# Mutating a minibinder against a cyanobacterial diphosphokinase

The starting design is a 68-residue minibinder that lays two helices against 2-amino-4-hydroxy-6-hydroxymethyldihydropteridine diphosphokinase from Cyanobacteriota. Every structure and outcome here comes from computer prediction, and none from experiment.

Target sequence: MNYSPVAIALGSNLGNSFQILAGALEMLDTTLGVRLEKRSSWYLSAPIGPPQPDYINGCAIASTELTPPQFLATLQHIEHQFGRIRTEHWGPRTLDLDLLLYGDLILDTPDLQIPHPRMGERAFVLVPLAEIAPDWVDPVSQLQIQELLKKVDSSGIVLSNDNSRLG

Starting binder: HETEEEREHRLRQMRAVERNIALFAGNAQEVRENEDPESPEAQEIIAEKEQTIAELEERLRQLEEEGQ

Here is the predicted structure of the unmutated complex.
């Protein structure tokens, strides 16, 4: 079987965000043809609004035998399964999963863009991704993730104090 | 015949699937207790959680069979 390395970004709102994020990683790791290899610490996006953190971010590395469209569909299915945990008075989404990188593939179709077109602009992606894959080369820029990180303002991204075990 | 490391990983995966089954079962039960039982929106949420549980139960059976 041929396995490809993939990088994903995860995000969730406050509330039970850590339970949601942990559950999503566990669901990904237990999906046939997907194996979780690494996960980052959780990070808070701290400063734009009030001092309370509103969003938790992280990244993971998986290996997969799924094609890029099949892997994207898997991520979208997991997002849907977690998207309605409460009734109608909650926010519209509780989990975001983004496909960042698929090996060294460059793909630009209406439905799928790899690398993720906003990856290099987002400190809340690059900080956790550099923790677990600093040397991964972005095939578009030919820069390593750690080099991309130096080009963005990451001052608003702080390590979460709640980096306890899943579950 | 799987190695001990492979067995330990598979058992961790089975426990992870069981945790997610419990998560979605708890969510469905919370909706049953807190919403109008005749609400179409509540019934749809419960049905979605039950479908997810069924998918996870099938995955659990597959993991058990991999250890044979």
């Amino acid at each position: 079987m041929n396995y490809s390395p993939v990088a994903i970004a995860l995000g969730s709102n406050l509330g039970n965000s850590f339970q949601i994020l942990a559950g999503a990683l566990e669901m990904l790791d237990t999906t046939l043809g997907v194996r979780l290899e690494k996960r980052s610490s959780w990070y808070l996006s701290a400063p734009i609004g009030p001092p309370q953190p509103d969003y938790i971010n992280g990244c993971a590395i998986a290996s997969t035998e799924l094609t890029p469209p099949q892997f994207l569909a898997t991520l979208q299915h997991i997002e849907h399964q977690f998207g309605r945990i409460r009734t109608e008075h909650w926010g519209p989404r509780t989990l975001d999963l983004d496909l960042l990188l698929y090996g060294d593939l460059i793909l630009d179709t209406p439905d799928l863009q790899i690398p993720h077109p906003r990856m290099g602009e987002r400190a809340f992606v690059l900080v956790p991704l550099a923790e677990i894959a600093p040397d991964w080369v972005d095939p578009v820029s030919q820069l390593q993730i750690q080099e991309l990180l130096k080009k963005v303002d990451s001052s608003g991204i702080v390590l979460s104090n709640d980096n306890s075990r899943l579950g | 015949h799987e190695t001990e490391e492979e067995r330990e990983h598979r058992l961790r995966q089975m426990r992870a699937v069981e945790r997610n089954i419990a998560l979605f079962a708890g969510n469905a039960q919370e909706v049953r207790e807190n919403e109008d039982p005749e609400s179409p929106e509540a019934q749809e949420i419960i049905a979605e959680k039950e479908q997810t549980i069924a998918e996870l139960e099938e995955r659990l059976r597959q993991l058990e069979e991999e250890g044979q």

The binder's first helix runs along the target helix carrying Gly23, Glu26, Met27 and Thr30, with binder Leu23 and Phe24 also reaching target Phe82. The second helix faces mainly target His77, Gln81 and Arg84. Each design mutates the incumbent, the best design so far, and is judged against it.

## E30Y

Q: Binder Glu30, in the first helix, has no lasting contact with the target. How would you characterise the impact of E30Y on the bound state?

A: The bound state is predicted to be destabilised. Tyrosine lies against target loop residues Arg86, Thr87 and Glu88, and other contacts form nearby, but binder Glu35 loses target Thr87 and binder Ile45 loses target Arg84. Accommodating the ring may cost more than it earns.

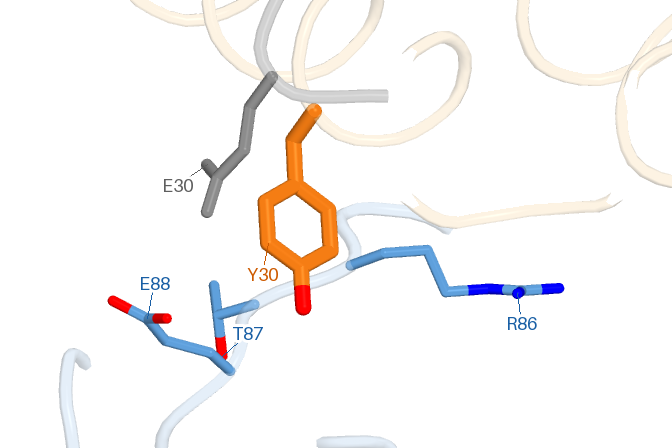
E30Y beside target Arg86, Thr87 and Glu88, with the old side chain gray, the new one orange and target residues blue. Each close-up shows one of several predicted models, with close polar atoms joined by dashes; only those that persist from model to model count as bonds in the text.

## H9R

Q: Binder His9, early in the first helix, only grazes target Asp29. Would H9R be a step backward?

A: No, a predicted step forward, and this becomes the incumbent. Arginine forms a salt bridge with Asp29 and rests against target Arg35. Its long reach and flat guanidinium group probably allow both, outweighing repulsion between the arginines.

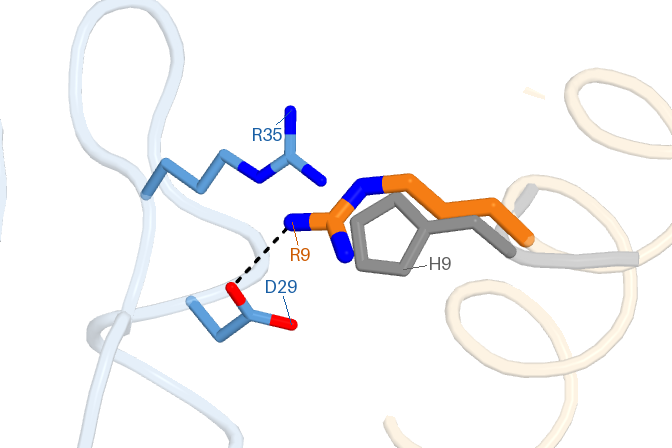
H9R with target Asp29 and Arg35.

## R19Y

Q: Binder Arg19, in the first helix, forms a salt bridge with target Glu26. Does R19Y favour or disfavour binding?

A: It strongly disfavours predicted binding. The complex cannot be placed reliably, so tyrosine's contacts are unknown. A neutral ring cannot replace the charge pair, which may help anchor this helix.

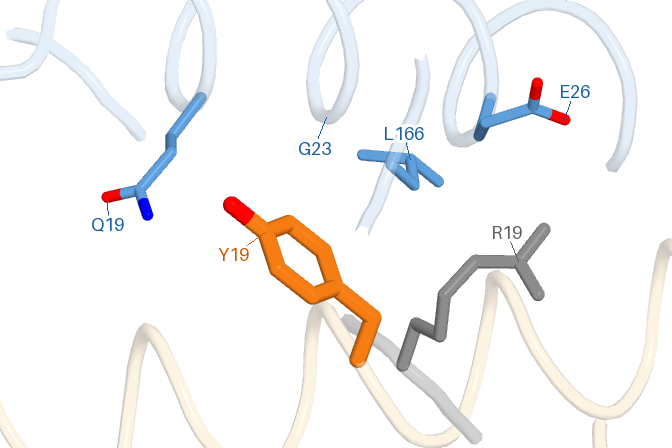
R19Y with target Gln19, Gly23 and Glu26.

## K49L

Q: Binder Lys49, in the second helix, hydrogen-bonds to the backbone of target Gln81 and Arg84. What does K49L do to the bound state?

A: The modelled bound state is stabilised, and this design takes over as incumbent. Leucine sits against target Arg84 and Ile85. Binder Leu23 and Phe24 also reach Ile85, and binder Asn27 bonds to the target's Arg86 backbone, although the Leu23–Phe82 and Glu35–Thr87 contacts go. An uncharged side chain may let the binder close around Ile85.

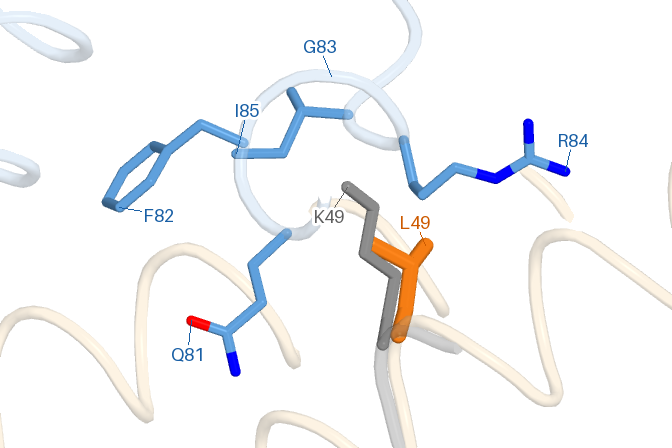
K49L with target Gln81, Arg84 and Ile85.

## L23F

Q: Binder Leu23, in the first helix, touches target Gln19 and Ile85. Would L23F set the binder back?

A: No, the prediction is more like standing still, so leucine stays. Phenylalanine meets target Ile20, Phe82 and Ile85 but leaves Gln19, while binder Leu49 loses Ile85. The gains and losses seem to cancel.

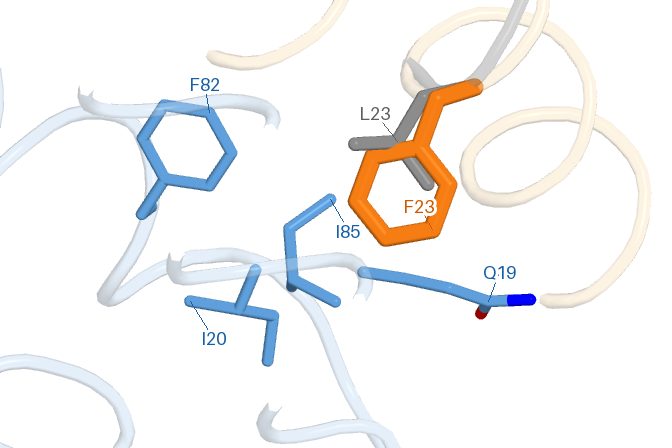
L23F with target Gln19, Ile20, Phe82 and Ile85.

## E55D

Q: Binder Glu55, in the second helix, hydrogen-bonds to target His77 and Gln81. Comment on whether E55D favours or disfavours binding.

A: It disfavours binding in the prediction. Aspartate loses both bonds and only brushes Gln81, though binder Leu23 regains target Phe82. The charge is unchanged, so the shorter reach is the likely problem.

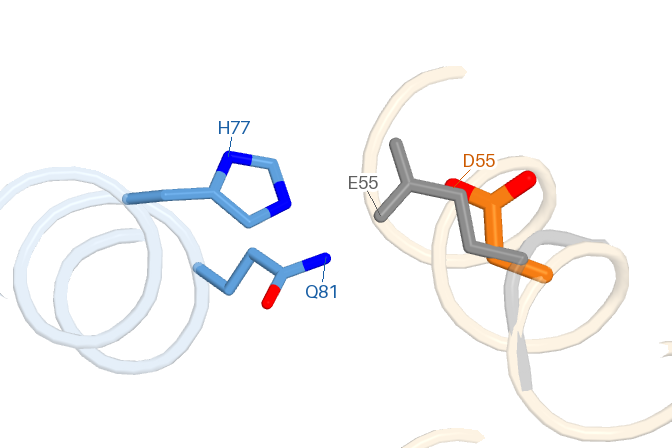
E55D with target His77 and Gln81.

## E50Q

Q: Binder Glu50, in the second helix, makes no persistent target contact. How does E50Q affect the bound state?

A: The computed bound state is essentially unaltered, and the incumbent stands. Glutamine finds no partner either, so the charge here probably matters little to the interface.

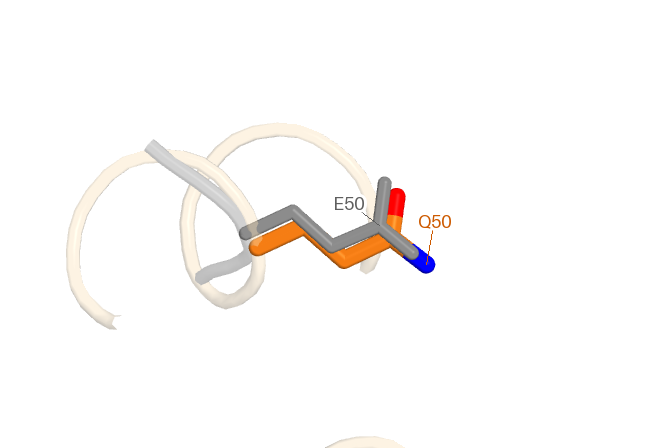
E50Q, with no target residue near enough to draw.

## E48R

Q: Binder Glu48, in the second helix, hydrogen-bonds to target His80 and lies against target Arg84 in a salt bridge. Would E48R be a step backward?

A: Yes, predicted binding worsens sharply. The new arginine hardly meets Arg84, binder Leu23 loses target Ile85, and binder Asn27 loses target Arg86. Turning attraction into repulsion plausibly unsettles the adjoining target loop as well.

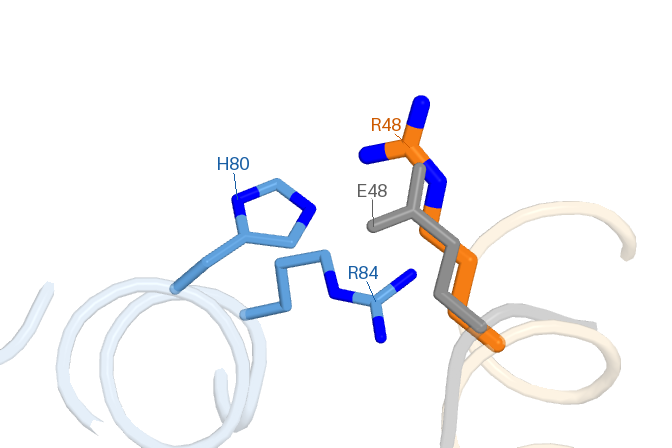
E48R with target His80 and Arg84.

## E35D

Q: Binder Glu35, in the loop between the helices, rests against target Trp90. Does E35D favour or disfavour binding?

A: It is predicted to do neither, and is not kept. Aspartate trades Trp90 for a salt bridge with target Arg86, while binder Asn27 stops nestling against that arginine. The new bridge may merely offset these losses.

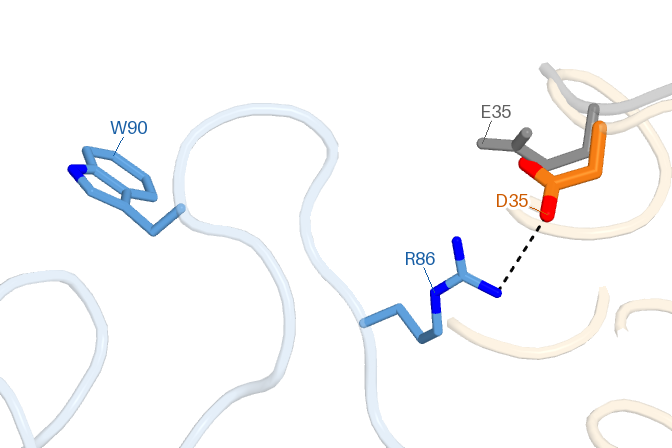
E35D with target Arg86 and Trp90.

## V17N

Q: Binder Val17, in the first helix, sits against target Thr30. How would you characterise the impact of V17N?

A: The modelled bound state is greatly destabilised, even though asparagine keeps the contact and adds a hydrogen bond to Thr30. The contacts alone do not explain this. Perhaps shielding a polar amide from water costs more than the bond repays.

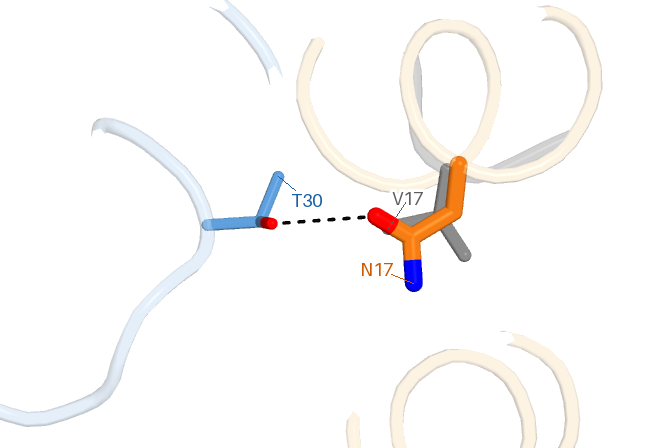
V17N with target Thr30.

## N27Q

Q: Binder Asn27, in the first helix, touches target Ile85 and Arg86 and hydrogen-bonds to the latter's backbone. Would N27Q be a setback?

A: No, predicted binding holds about level, and asparagine stays. Glutamine keeps Ile85 and the backbone bond, which may be what counts. Close contact with Arg86 fades here and at binder Val31 and Ile45, and binder Leu49 loses Ile85, at little apparent cost.

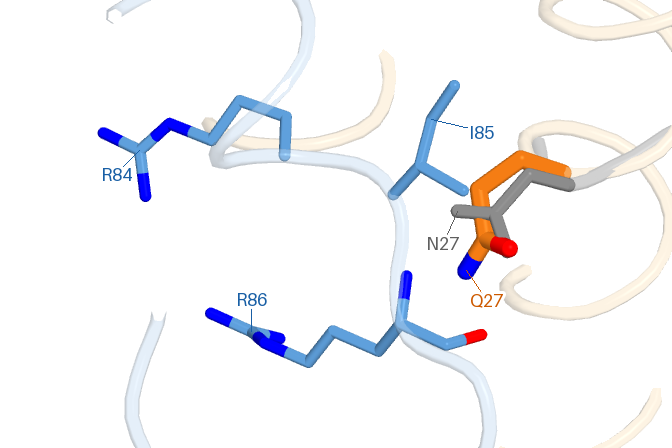
N27Q with target Arg84, Ile85 and Arg86.

## R9K

Q: Binder Arg9, in the first helix, pairs with target Asp29 and leans on target Arg35. Comment on whether R9K favours or disfavours binding.

A: It heavily disfavours computed binding. Lysine holds neither partner. Farther away, binder Glu48 loses its bond to target His80 and binder Leu56 leaves target Met27, though binder Leu23 gains target Phe82. Positive charge alone appears insufficient without arginine's length and shape.

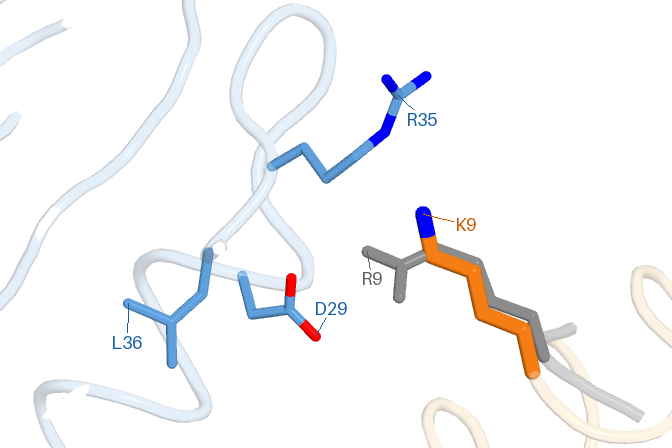
R9K with target Asp29, Arg35 and Leu36.

## V31A

Q: Binder Val31, late in the first helix, contacts target Arg86 and Trp90. What does V31A do to the bound state?

A: The predicted bound state is about the same, so the incumbent remains. Alanine only skims Trp90, suggesting that valine's contacts contribute little.

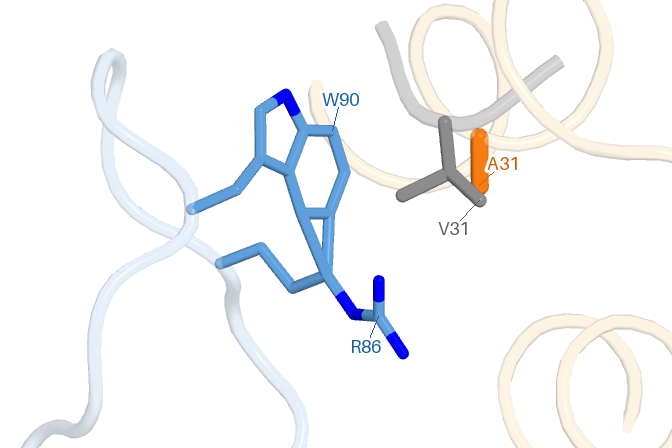
V31A with target Arg86 and Trp90.

## A42G

Q: Binder Ala42, in the second helix, has no regular target partner. Would A42G be a step backward?

A: No, more like marking time in the prediction, and alanine is retained. Glycine also makes no lasting contact. It often weakens helices, but no such penalty is evident here.

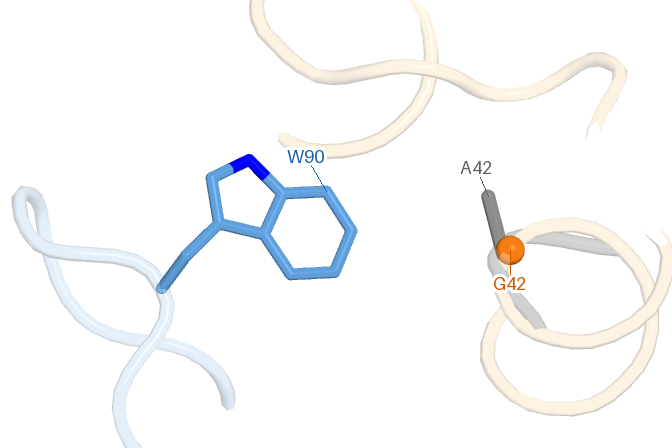
A42G with target Trp90.

## I45Q

Q: Binder Ile45, in the second helix, lies against target Arg86. Does I45Q favour or disfavour binding?

A: It is expected to disfavour binding. Glutamine hydrogen-bonds to the backbone of target Arg84 and Arg86, but binder Asn27 and Val31 lose close contact with Arg86, and binder Leu49 with Ile85. N27Q tolerated similar losses, so the likelier cause is removing isoleucine's own nonpolar bulk.

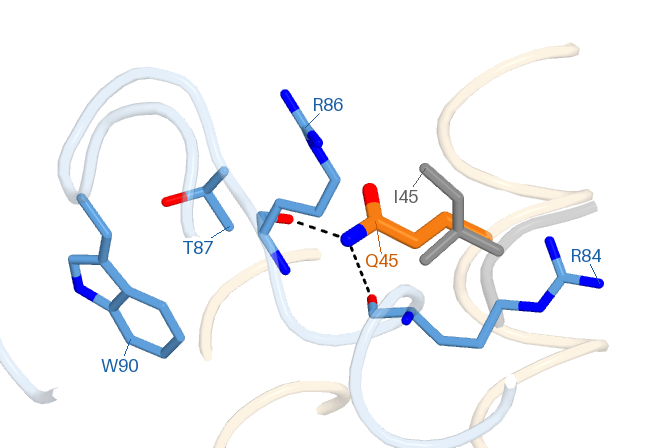
I45Q with target Arg84, Arg86, Thr87 and Trp90.

## E55L

Q: Binder Glu55, in the second helix, still hydrogen-bonds to target His77 and Gln81. How would you characterise the impact of E55L?

A: The computed bound state is destabilised. Leucine makes only glancing contact with those residues, binder Phe24 loses target Met27, and binder Asn27 and Val31 loosen from target Arg86. Together with E55D, this suggests the position needs both length and a polar tip.

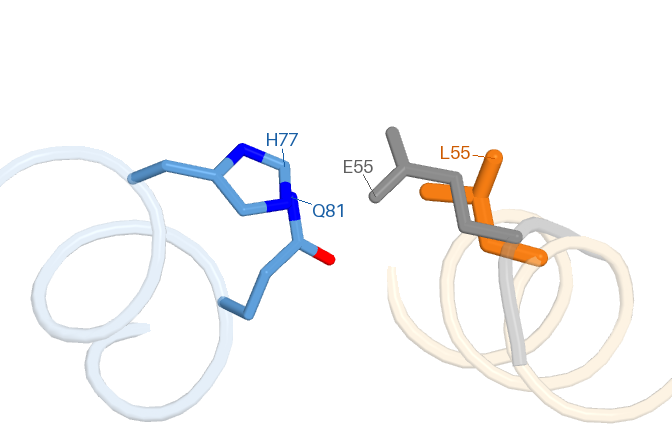
E55L with target His77 and Gln81.

## L49H

Q: Binder Leu49, in the second helix, sits against target Arg84 and Ile85. Would L49H be a step backward?

A: No, a step forward in predicted binding, and this becomes the incumbent. Histidine keeps the same partners, while binder Leu23 regains target Phe82 and binder Glu44 regains a salt bridge with Arg84. A flat, largely neutral ring may fit this spot better than either leucine or lysine.

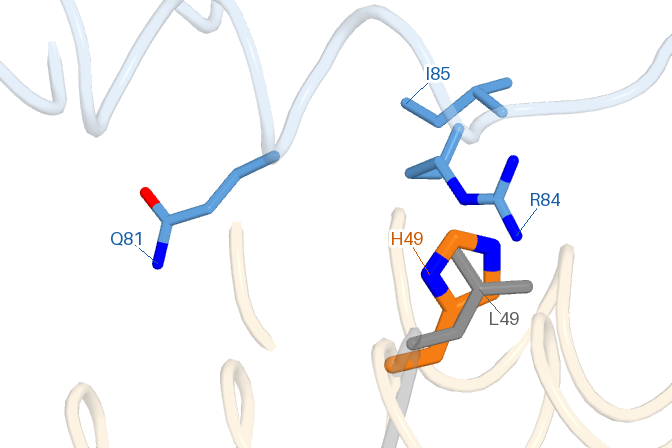
L49H with target Gln81, Arg84 and Ile85.

## N20V

Q: Binder Asn20, in the first helix, touches target Gly23 and Met27 and hydrogen-bonds to the Gly23 backbone. Comment on whether N20V favours or disfavours binding.

A: It strongly disfavours modelled binding. Valine only grazes target Gly23, Glu26, Met27 and Phe82. Binder Gln13 also slips off target Thr30, and binder Glu48 loses its bond to target His80. Glycine leaves the target backbone accessible, and asparagine's amide probably exploits this as valine cannot.

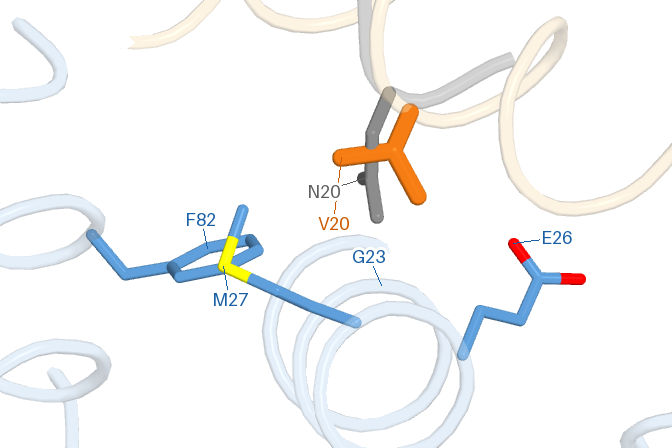
N20V with target Gly23, Glu26, Met27 and Phe82.

## The final design and what this target wants

The best design carries H9R/K49H, with position 49 reached by way of leucine. It is predicted to bind far better than the start, and its interface is modelled with confidence.

Final binder: HETEEERERRLRQMRAVERNIALFAGNAQEVRENEDPESPEAQEIIAEHEQTIAELEERLRQLEEEGQ

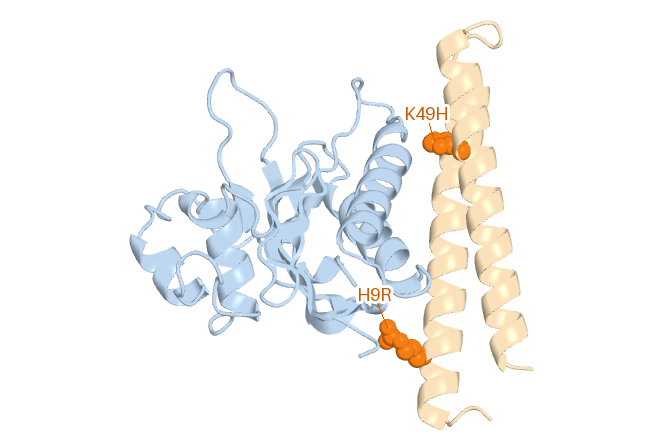
The whole final complex, with the target pale blue, the binder pale orange and side chains that differ from the start as orange spheres.

On the binder's first helix, the predictions favour Arg9 facing target Asp29 and Arg35, nonpolar Val17 against target Thr30, Arg19 paired with target Glu26, and Asn20 bonded to the backbone of target Gly23. Binder position 23 accepts leucine or phenylalanine beside target Ile85, and position 27 accepts either amide. Binder Phe24 contacts target Met27, Gln81, Phe82 and Ile85, but its contribution is untested.

On the second helix, they favour nonpolar Ile45 against target Arg86, acidic Glu48 beside target His80 and Arg84, and full-length Glu55 reaching target His77 and Gln81. At binder position 49, histidine does best against target Arg84 and Ile85, followed by leucine and then lysine. The mutations tried at binder positions 31, 35, 42 and 50 make little difference.

The predictions discourage removing or reversing the charges at binder positions 19 and 48, substituting lysine for Arg9, giving up the polar contacts at 20 and 55, and placing tyrosine at 30. They also warn against trading nonpolar contact for hydrogen bonds at 17 and 45, where the new bonds come with weaker predicted binding.